Substitutions in a minibinder against a MarR-type protein

The target was the HTH marR-type domain-containing protein from Thiotrichaceae.

Target sequence: MPTKPNRKPEIGISSIEADIFKQANQYSDETLAEINQLLMIWGMTALQHSALRVIYVHDKEDVGLPSGEIGKHLITRVPDVTRLLDRMAEKKWLIRERDKNNRRVVRTRLTKIGIELVESTHSSLVKLEQDRLAHMTDREKAELKRLLELAVNHQAD

Starting binder sequence: GMSAEEAAEEVKELMKEFKELVEKKDLKGMAKLFKKFAKETENPRLSKVYAIQAKAVKYFAKDKLEKIEGYIKKALEDLVEEMREEEQ

Computed backbone of the complex, before any changes:
Amino acid sequence: MPTKPNRKPEIGISSIEADIFKQANQYSDETLAEINQLLMIWGMTALQHSALRVIYVHDKEDVGLPSGEIGKHLITRVPDVTRLLDRMAEKKWLIRERDKNNRRVVRTRLTKIGIELVESTHSSLVKLEQDRLAHMTDREKAELKRLLELAVNHQAD
Amino acid sequence: GMSAEEAAEEVKELMKEFKELVEKKDLKGMAKLFKKFAKETENPRLSKVYAIQAKAVKYFAKDKLEKIEGYIKKALEDLVEEMREEEQ
Repeated sequence: MPTKPNRKPEIGISSIEADIFKQANQYSDETLAEINQLLMIWGMTALQHSALRVIYVHDKEDVGLPSGEIGKHLITRVPDVTRLLDRMAEKKWLIRERDKNNRRVVRTRLTKIGIELVESTHSSLVKLEQDRLAHMTDREKAELKRLLELAVNHQAD
Repeated sequence: GMSAEEAAEEVKELMKEFKELVEKKDLKGMAKLFKKFAKETENPRLSKVYAIQAKAVKYFAKDKLEKIEGYIKKALEDLVEEMREEEQ
């Protein structure tokens, strides 16, 4: 055996599936980095904003959402949703309370501060998201959205 | 090279100028202000934050500028307070 083995040339060939994955990851990583930089203006991360927005959108009655429900709506898997929410409660952005009818359930609702954070960040994030894809037509964006949904939902249970 | 008190005074100067630009809704002026402070400050941590703020200005909504001013002030003041705690 030589001391320096030959590299296999087929490993250098990228499939269309691998290229799609790498390009989607690059777009996602770069956009998320910009979102995190923008949200530093408000002293929050993109993940914290996502949690605030989930509660804002889905807790319209202001009764609080269970931690499991919040976790289900977060697109990125969060290993410890409770720890995330507890840190945000320390910042007084949200309130976490046990459900008086079911002590196993902790409900999380937004404070006035948390609501103001969602409302004050919204238009800036929309502008950033639009800027990231400003070179694409509306038709191209609609088709990209359709194709990504198809890829994400590859199992039809 | 900058002490926490020197950083506090610089932040105070920046926020005074920024407030005037908020009143005028002058986004171009805001970006120029943050770029100037990013370049001139002797504090590397503040320089990095000012550079981020300069890039963020293009996403500021004109009807939210007073709220954004408050958040910028808090972010910079929190950083100065961290510097004070590190000096103790």

All structures and effects on binding described here were computed, not measured.

1. Variant I68L/Y71L was predicted to lower affinity relative to the starting design, the first reference. On binder helix 4, I68 had rested against target W42, and Y71 against W42 and L117. L68 only grazed target I41, while L71 reached I41 and W42 but not L117. Binder F60 gained W42, but Q53 and I72 lost I41. The leucines apparently covered this hydrophobic patch less well.

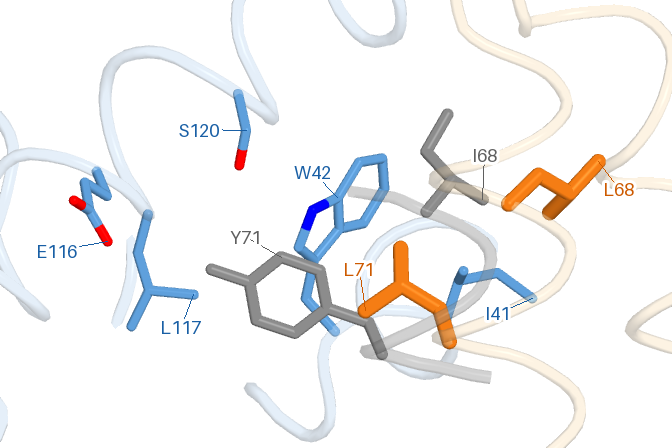
I68L and Y71L, with old side chains in gray, new ones in orange, and target residues including I41, W42 and L117 in blue. These views use one predicted model apiece and draw its polar contacts as dashes; the discussion ignores those that don't recur across predictions.

2. The A61D variant probably bound better, according to the prediction. The loop alanine had only brushed target S123, S124 and K127, whereas aspartate lay against S123 and hydrogen-bonded to it. Binder K64 also gained a hydrogen bond to the target backbone at E119. A short carboxylate evidently suited this polar surface, and the design became the reference.

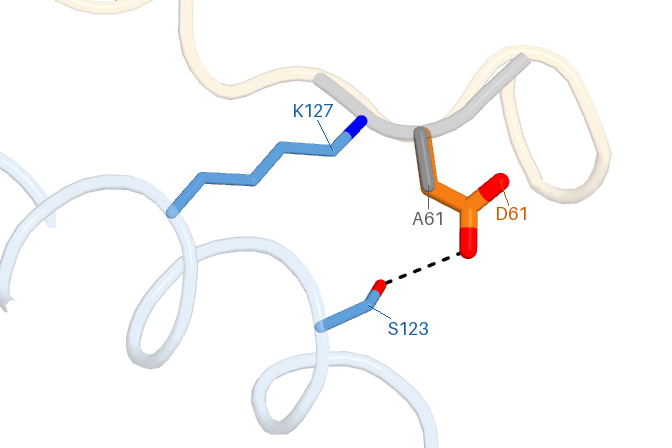
A61D beside target S123 and K127.

3. D61E/K67V/Y71Q was expected to be highly detrimental to binding. The substitutions lengthened the partner of target S123, removed a salt bridge to target E116, and replaced the ring lying on target W42 and L117 with an amide. The variant could not be placed reliably, so the cost of each change remained unknown.

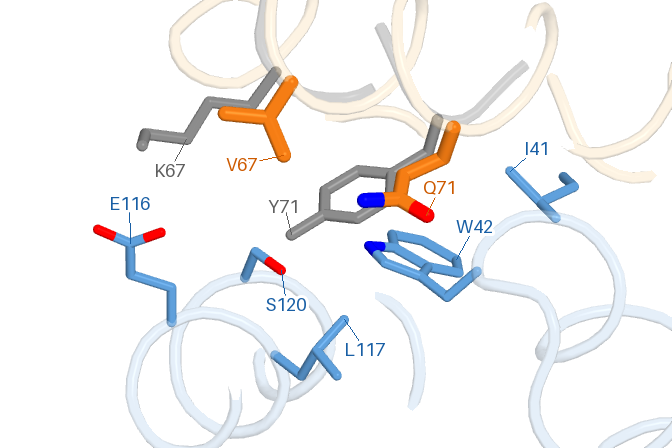
K67V and Y71Q near target W42, E116 and L117.

4. Variant Y71V was predicted to lower affinity sharply. Valine touched target I41 and W42 but lost the tyrosine's contact with L117, and binder F60 and I72 both parted from I41. This single substitution suggested that hydrophobicity at position 71 was insufficient without the reach of a larger side chain.

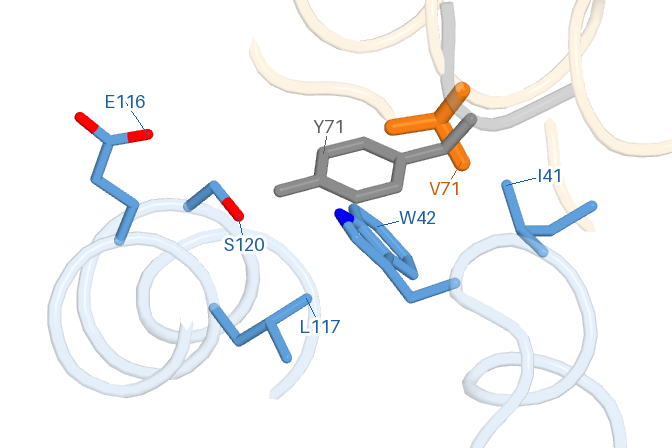
Y71V with target I41, W42 and L117.

5. The I52V/Y59S variant bound far worse in the prediction. On binder helix 3, I52 had met target Q37 and M40, while Y59 lay among target L38, S124, K127, L128 and D131, hydrogen-bonding to D131. No dependable arrangement emerged for the variant. Loss of the extensively packed ring was a plausible cause, although it was not separated from the shortening of I52.

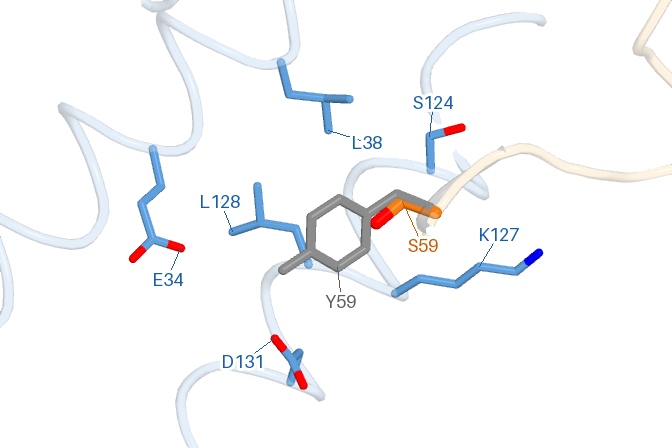
Y59S, superimposed on the reference's pose, among target L38, S124, K127, L128 and D131.

6. F60R/D61E/A75N was expected to harm binding severely. Binder F60 had contacted target I41, D61 had bonded to target S123, and A75 had skirted target M40 and I41. Charged or polar groups may have been poorly accommodated beside the nonpolar residues, but the modelled complex was too uncertain to show new contacts.

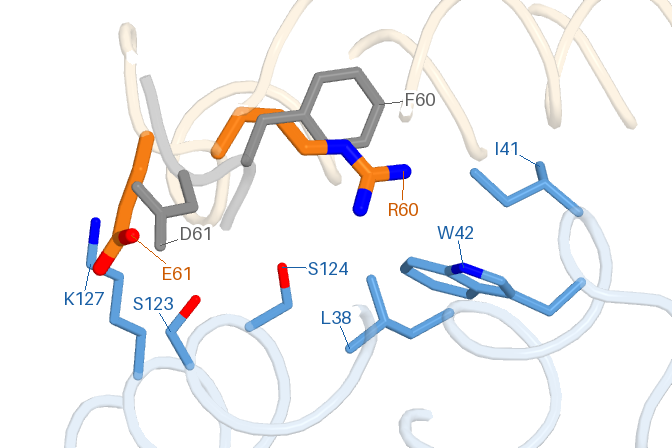
F60R and D61E near target I41, W42, S123 and K127.

7. Variant Y59F/F60Y was computed to be strongly affinity-lowering. Without its hydroxyl, residue 59 lost the hydrogen bond to target D131, and it also left L38. Binder residues 60 and 56 lost target I41, although V49 gained target M40. The pair suggested that a hydroxyl was more useful facing the carboxylate than beside the hydrophobic patch.

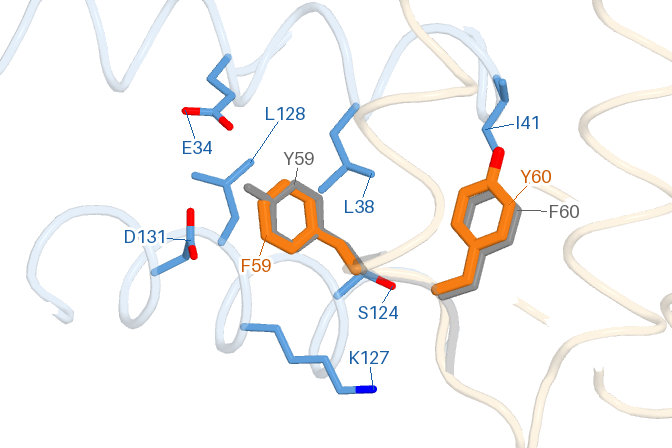
Y59F and F60Y with target L38, I41, K127 and D131.

8. The K64Y/A75T variant probably bound better, as modelled. Y64 gave up the lysine's hydrogen bond to the target E119 backbone but lay across E119 and S120, and binder Y71 gained a hydrogen bond to target E116. T75, like alanine, scarcely met target M40 and I41. The broad ring may have helped, though neither substitution was tested alone. Both joined A61D in the reference.

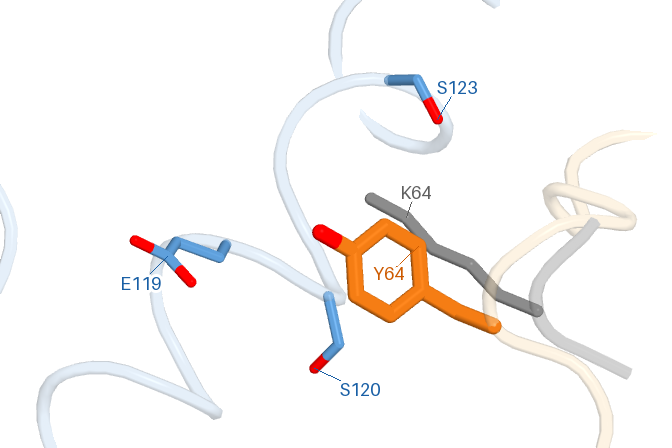
K64Y beside target E119, S120 and S123.

9. A56N was expected to be detrimental relative to the new reference. Asparagine kept the alanine's contact with target I41, added L38 and hydrogen-bonded to the Q37 backbone, while binder Y71 gained I41. These added contacts did not explain the decline; the cost of shielding an amide from water was one possibility.

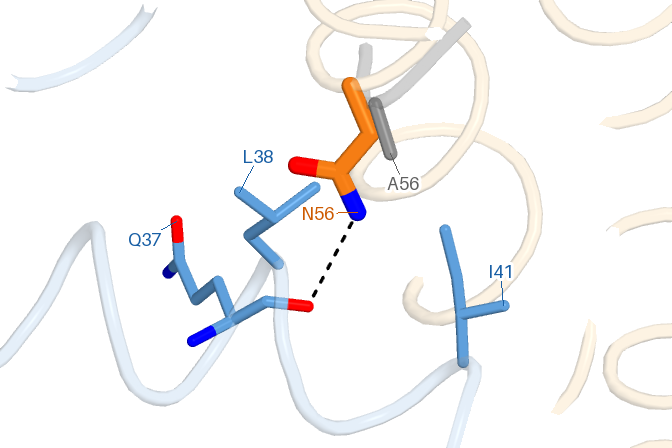
A56N with target Q37, L38 and I41.

10. Variant I52H/A56T/Y71W was predicted to reduce affinity. H52 kept target Q37 but lost M40, and T56 exchanged target I41 for L38. W71 retained target W42 and L117 and reached I113, but lacked the hydrogen bond to E116. The losses apparently outweighed both the larger ring and a new hydrogen bond from binder T75 to the target I41 backbone.

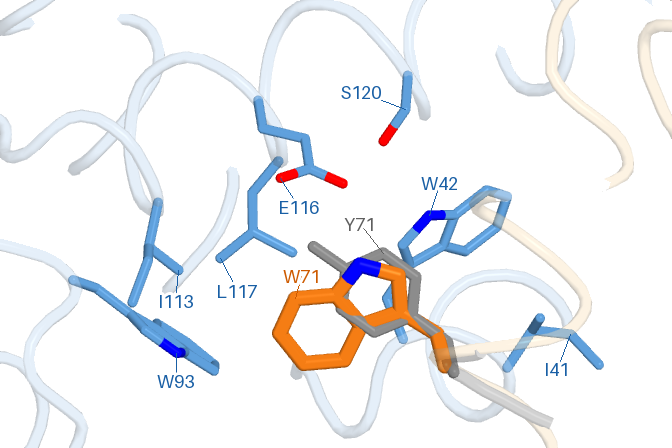
Y71W among target W42, I113, E116 and L117.

11. The I52S/D61T variant probably bound worse, by the computed estimate. Threonine preserved the aspartate's packing and hydrogen bond with target S123, and binder T75 again bonded to the target I41 backbone. S52 held target Q37 but not M40. That missing nonpolar contact offered one explanation, and the lost charge at position 61 another.

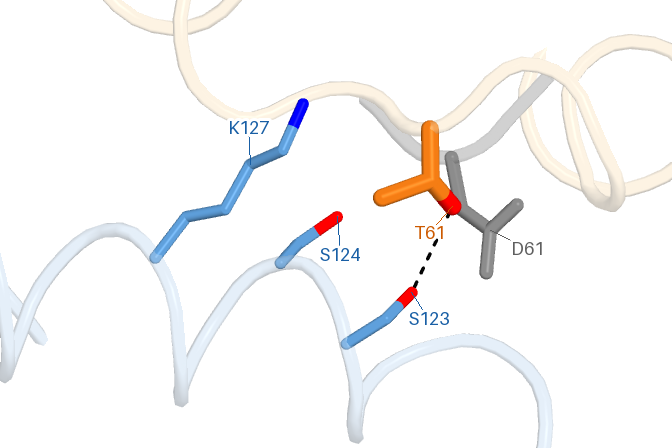
D61T beside target S123, S124 and K127.

12. K55Q/Y59F/Y71M was expected to impair binding. Q55 lost a marginal contact with target Q37. F59 kept the tyrosine's packing but not its hydrogen bond to target D131. M71 retained target W42 while losing L117 and the bond to E116, and binder K67 no longer packed against E116. The result was consistent with a role for both tyrosines, without isolating either.

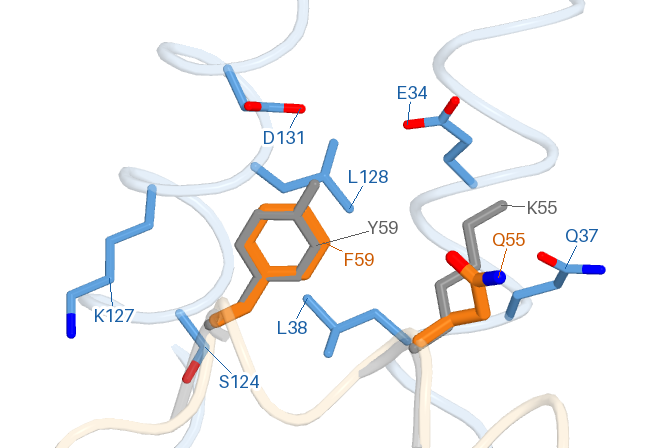
K55Q and Y59F near target Q37, L38, L128 and D131.

13. Variant F60L was predicted to preserve affinity. Leucine maintained the contact with target I41 and the backbone hydrogen bond to K127, and added W42. Binder A56 shifted from target I41 to L38, Q53 lost I41, and T75 bonded to the I41 backbone. Gains and losses seemed to balance, implying that position 60 did not require a ring. The reference was unchanged.

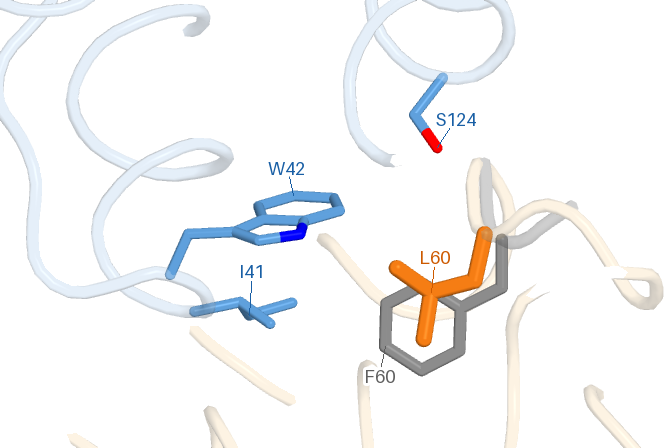
F60L with target I41, W42 and S124.

14. The N43S/A56N/F60L variant probably bound better in the model. Binder residue 43 made no lasting target contact before or after. L60 again covered target I41 and W42, while residue 56 moved from I41 to L38. Since A56N alone had been unfavorable and F60L neutral, the leucine may have changed how the amide fitted, though an indirect effect of N43S could not be excluded. All three entered the reference.

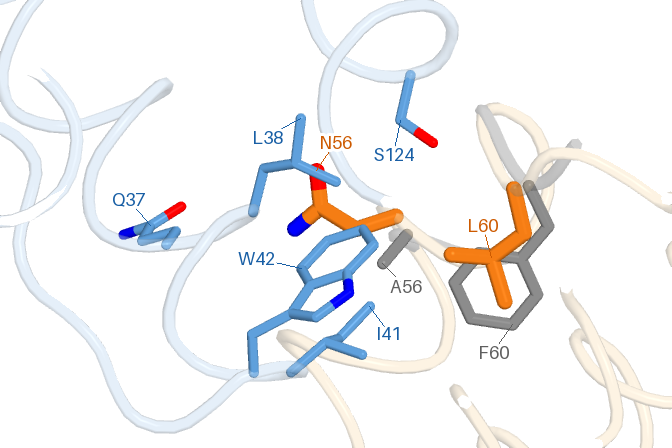
A56N and F60L near target L38, I41 and W42.

15. K16E was expected to be neutral for binding. Neither lysine nor glutamate at this site on binder helix 1 engaged the target consistently, which probably explained why reversing the charge mattered little. The substitution was not retained.

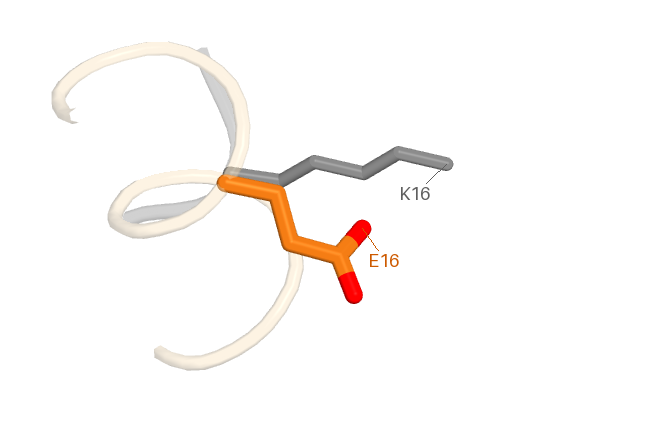
K16E, with no target residue near enough to be drawn.

16. Variant Q53M was predicted to enhance affinity. Glutamine on binder helix 3 had made only glancing contact with target I41, whereas methionine settled against it. A flexible, nonpolar side chain presumably complemented the isoleucine better than an amide did. The substitution was kept.

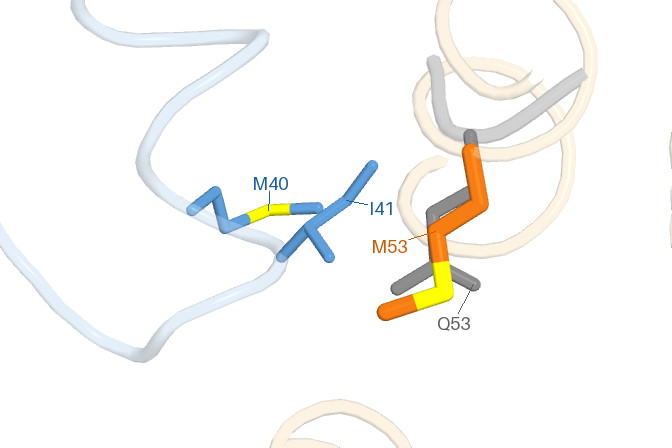
Q53M beside target M40 and I41.

Design 16 was the best overall. It carried N43S/Q53M/A56N/F60L/A61D/K64Y/A75T and was predicted to bind far better than the starting design, with a confidently modelled interface.

Final binder sequence: GMSAEEAAEEVKELMKEFKELVEKKDLKGMAKLFKKFAKETESPRLSKVYAIMAKNVKYLDKDYLEKIEGYIKKTLEDLVEEMREEEQ

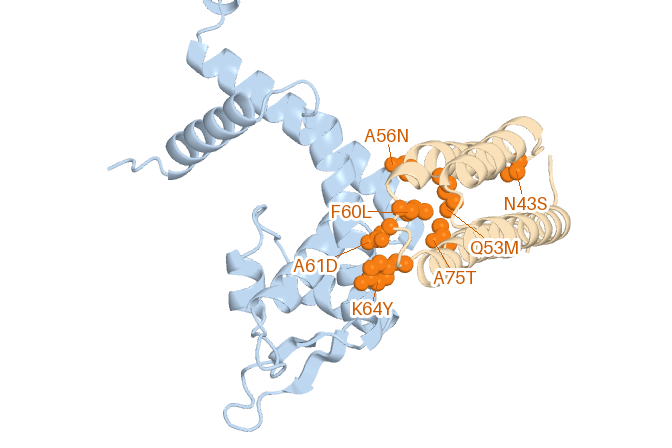
The final complex, with the target in pale blue, the binder in pale orange, and side chains that differ from the start as orange spheres.

The predictions favored nonpolar coverage of target M40, I41 and W42, supplied by binder V49, I52, M53, L60, I68 and I72. Methionine was preferred to glutamine at position 53, and either leucine or phenylalanine served at 60. They also favored tyrosines that combined packing with a hydrogen bond to a carboxylate: Y59 against target L38, L128 and D131, and Y71 against target W42, L117 and E116. Around this core, binder D61 bonded to target S123, Y64 covered target E119 and S120, K67 paired with target E116, and T75 bonded to the target backbone at M40, I41 and G43. Binder N56, against target L38, was favored only in the company of S43 and L60.

The predictions argued against replacing either Y59 or Y71, with the most direct evidence against valine at 71. Smaller or polar residues at 52, arginine or tyrosine at 60, and glutamate at 61 also appeared best avoided, although each was examined only alongside other substitutions.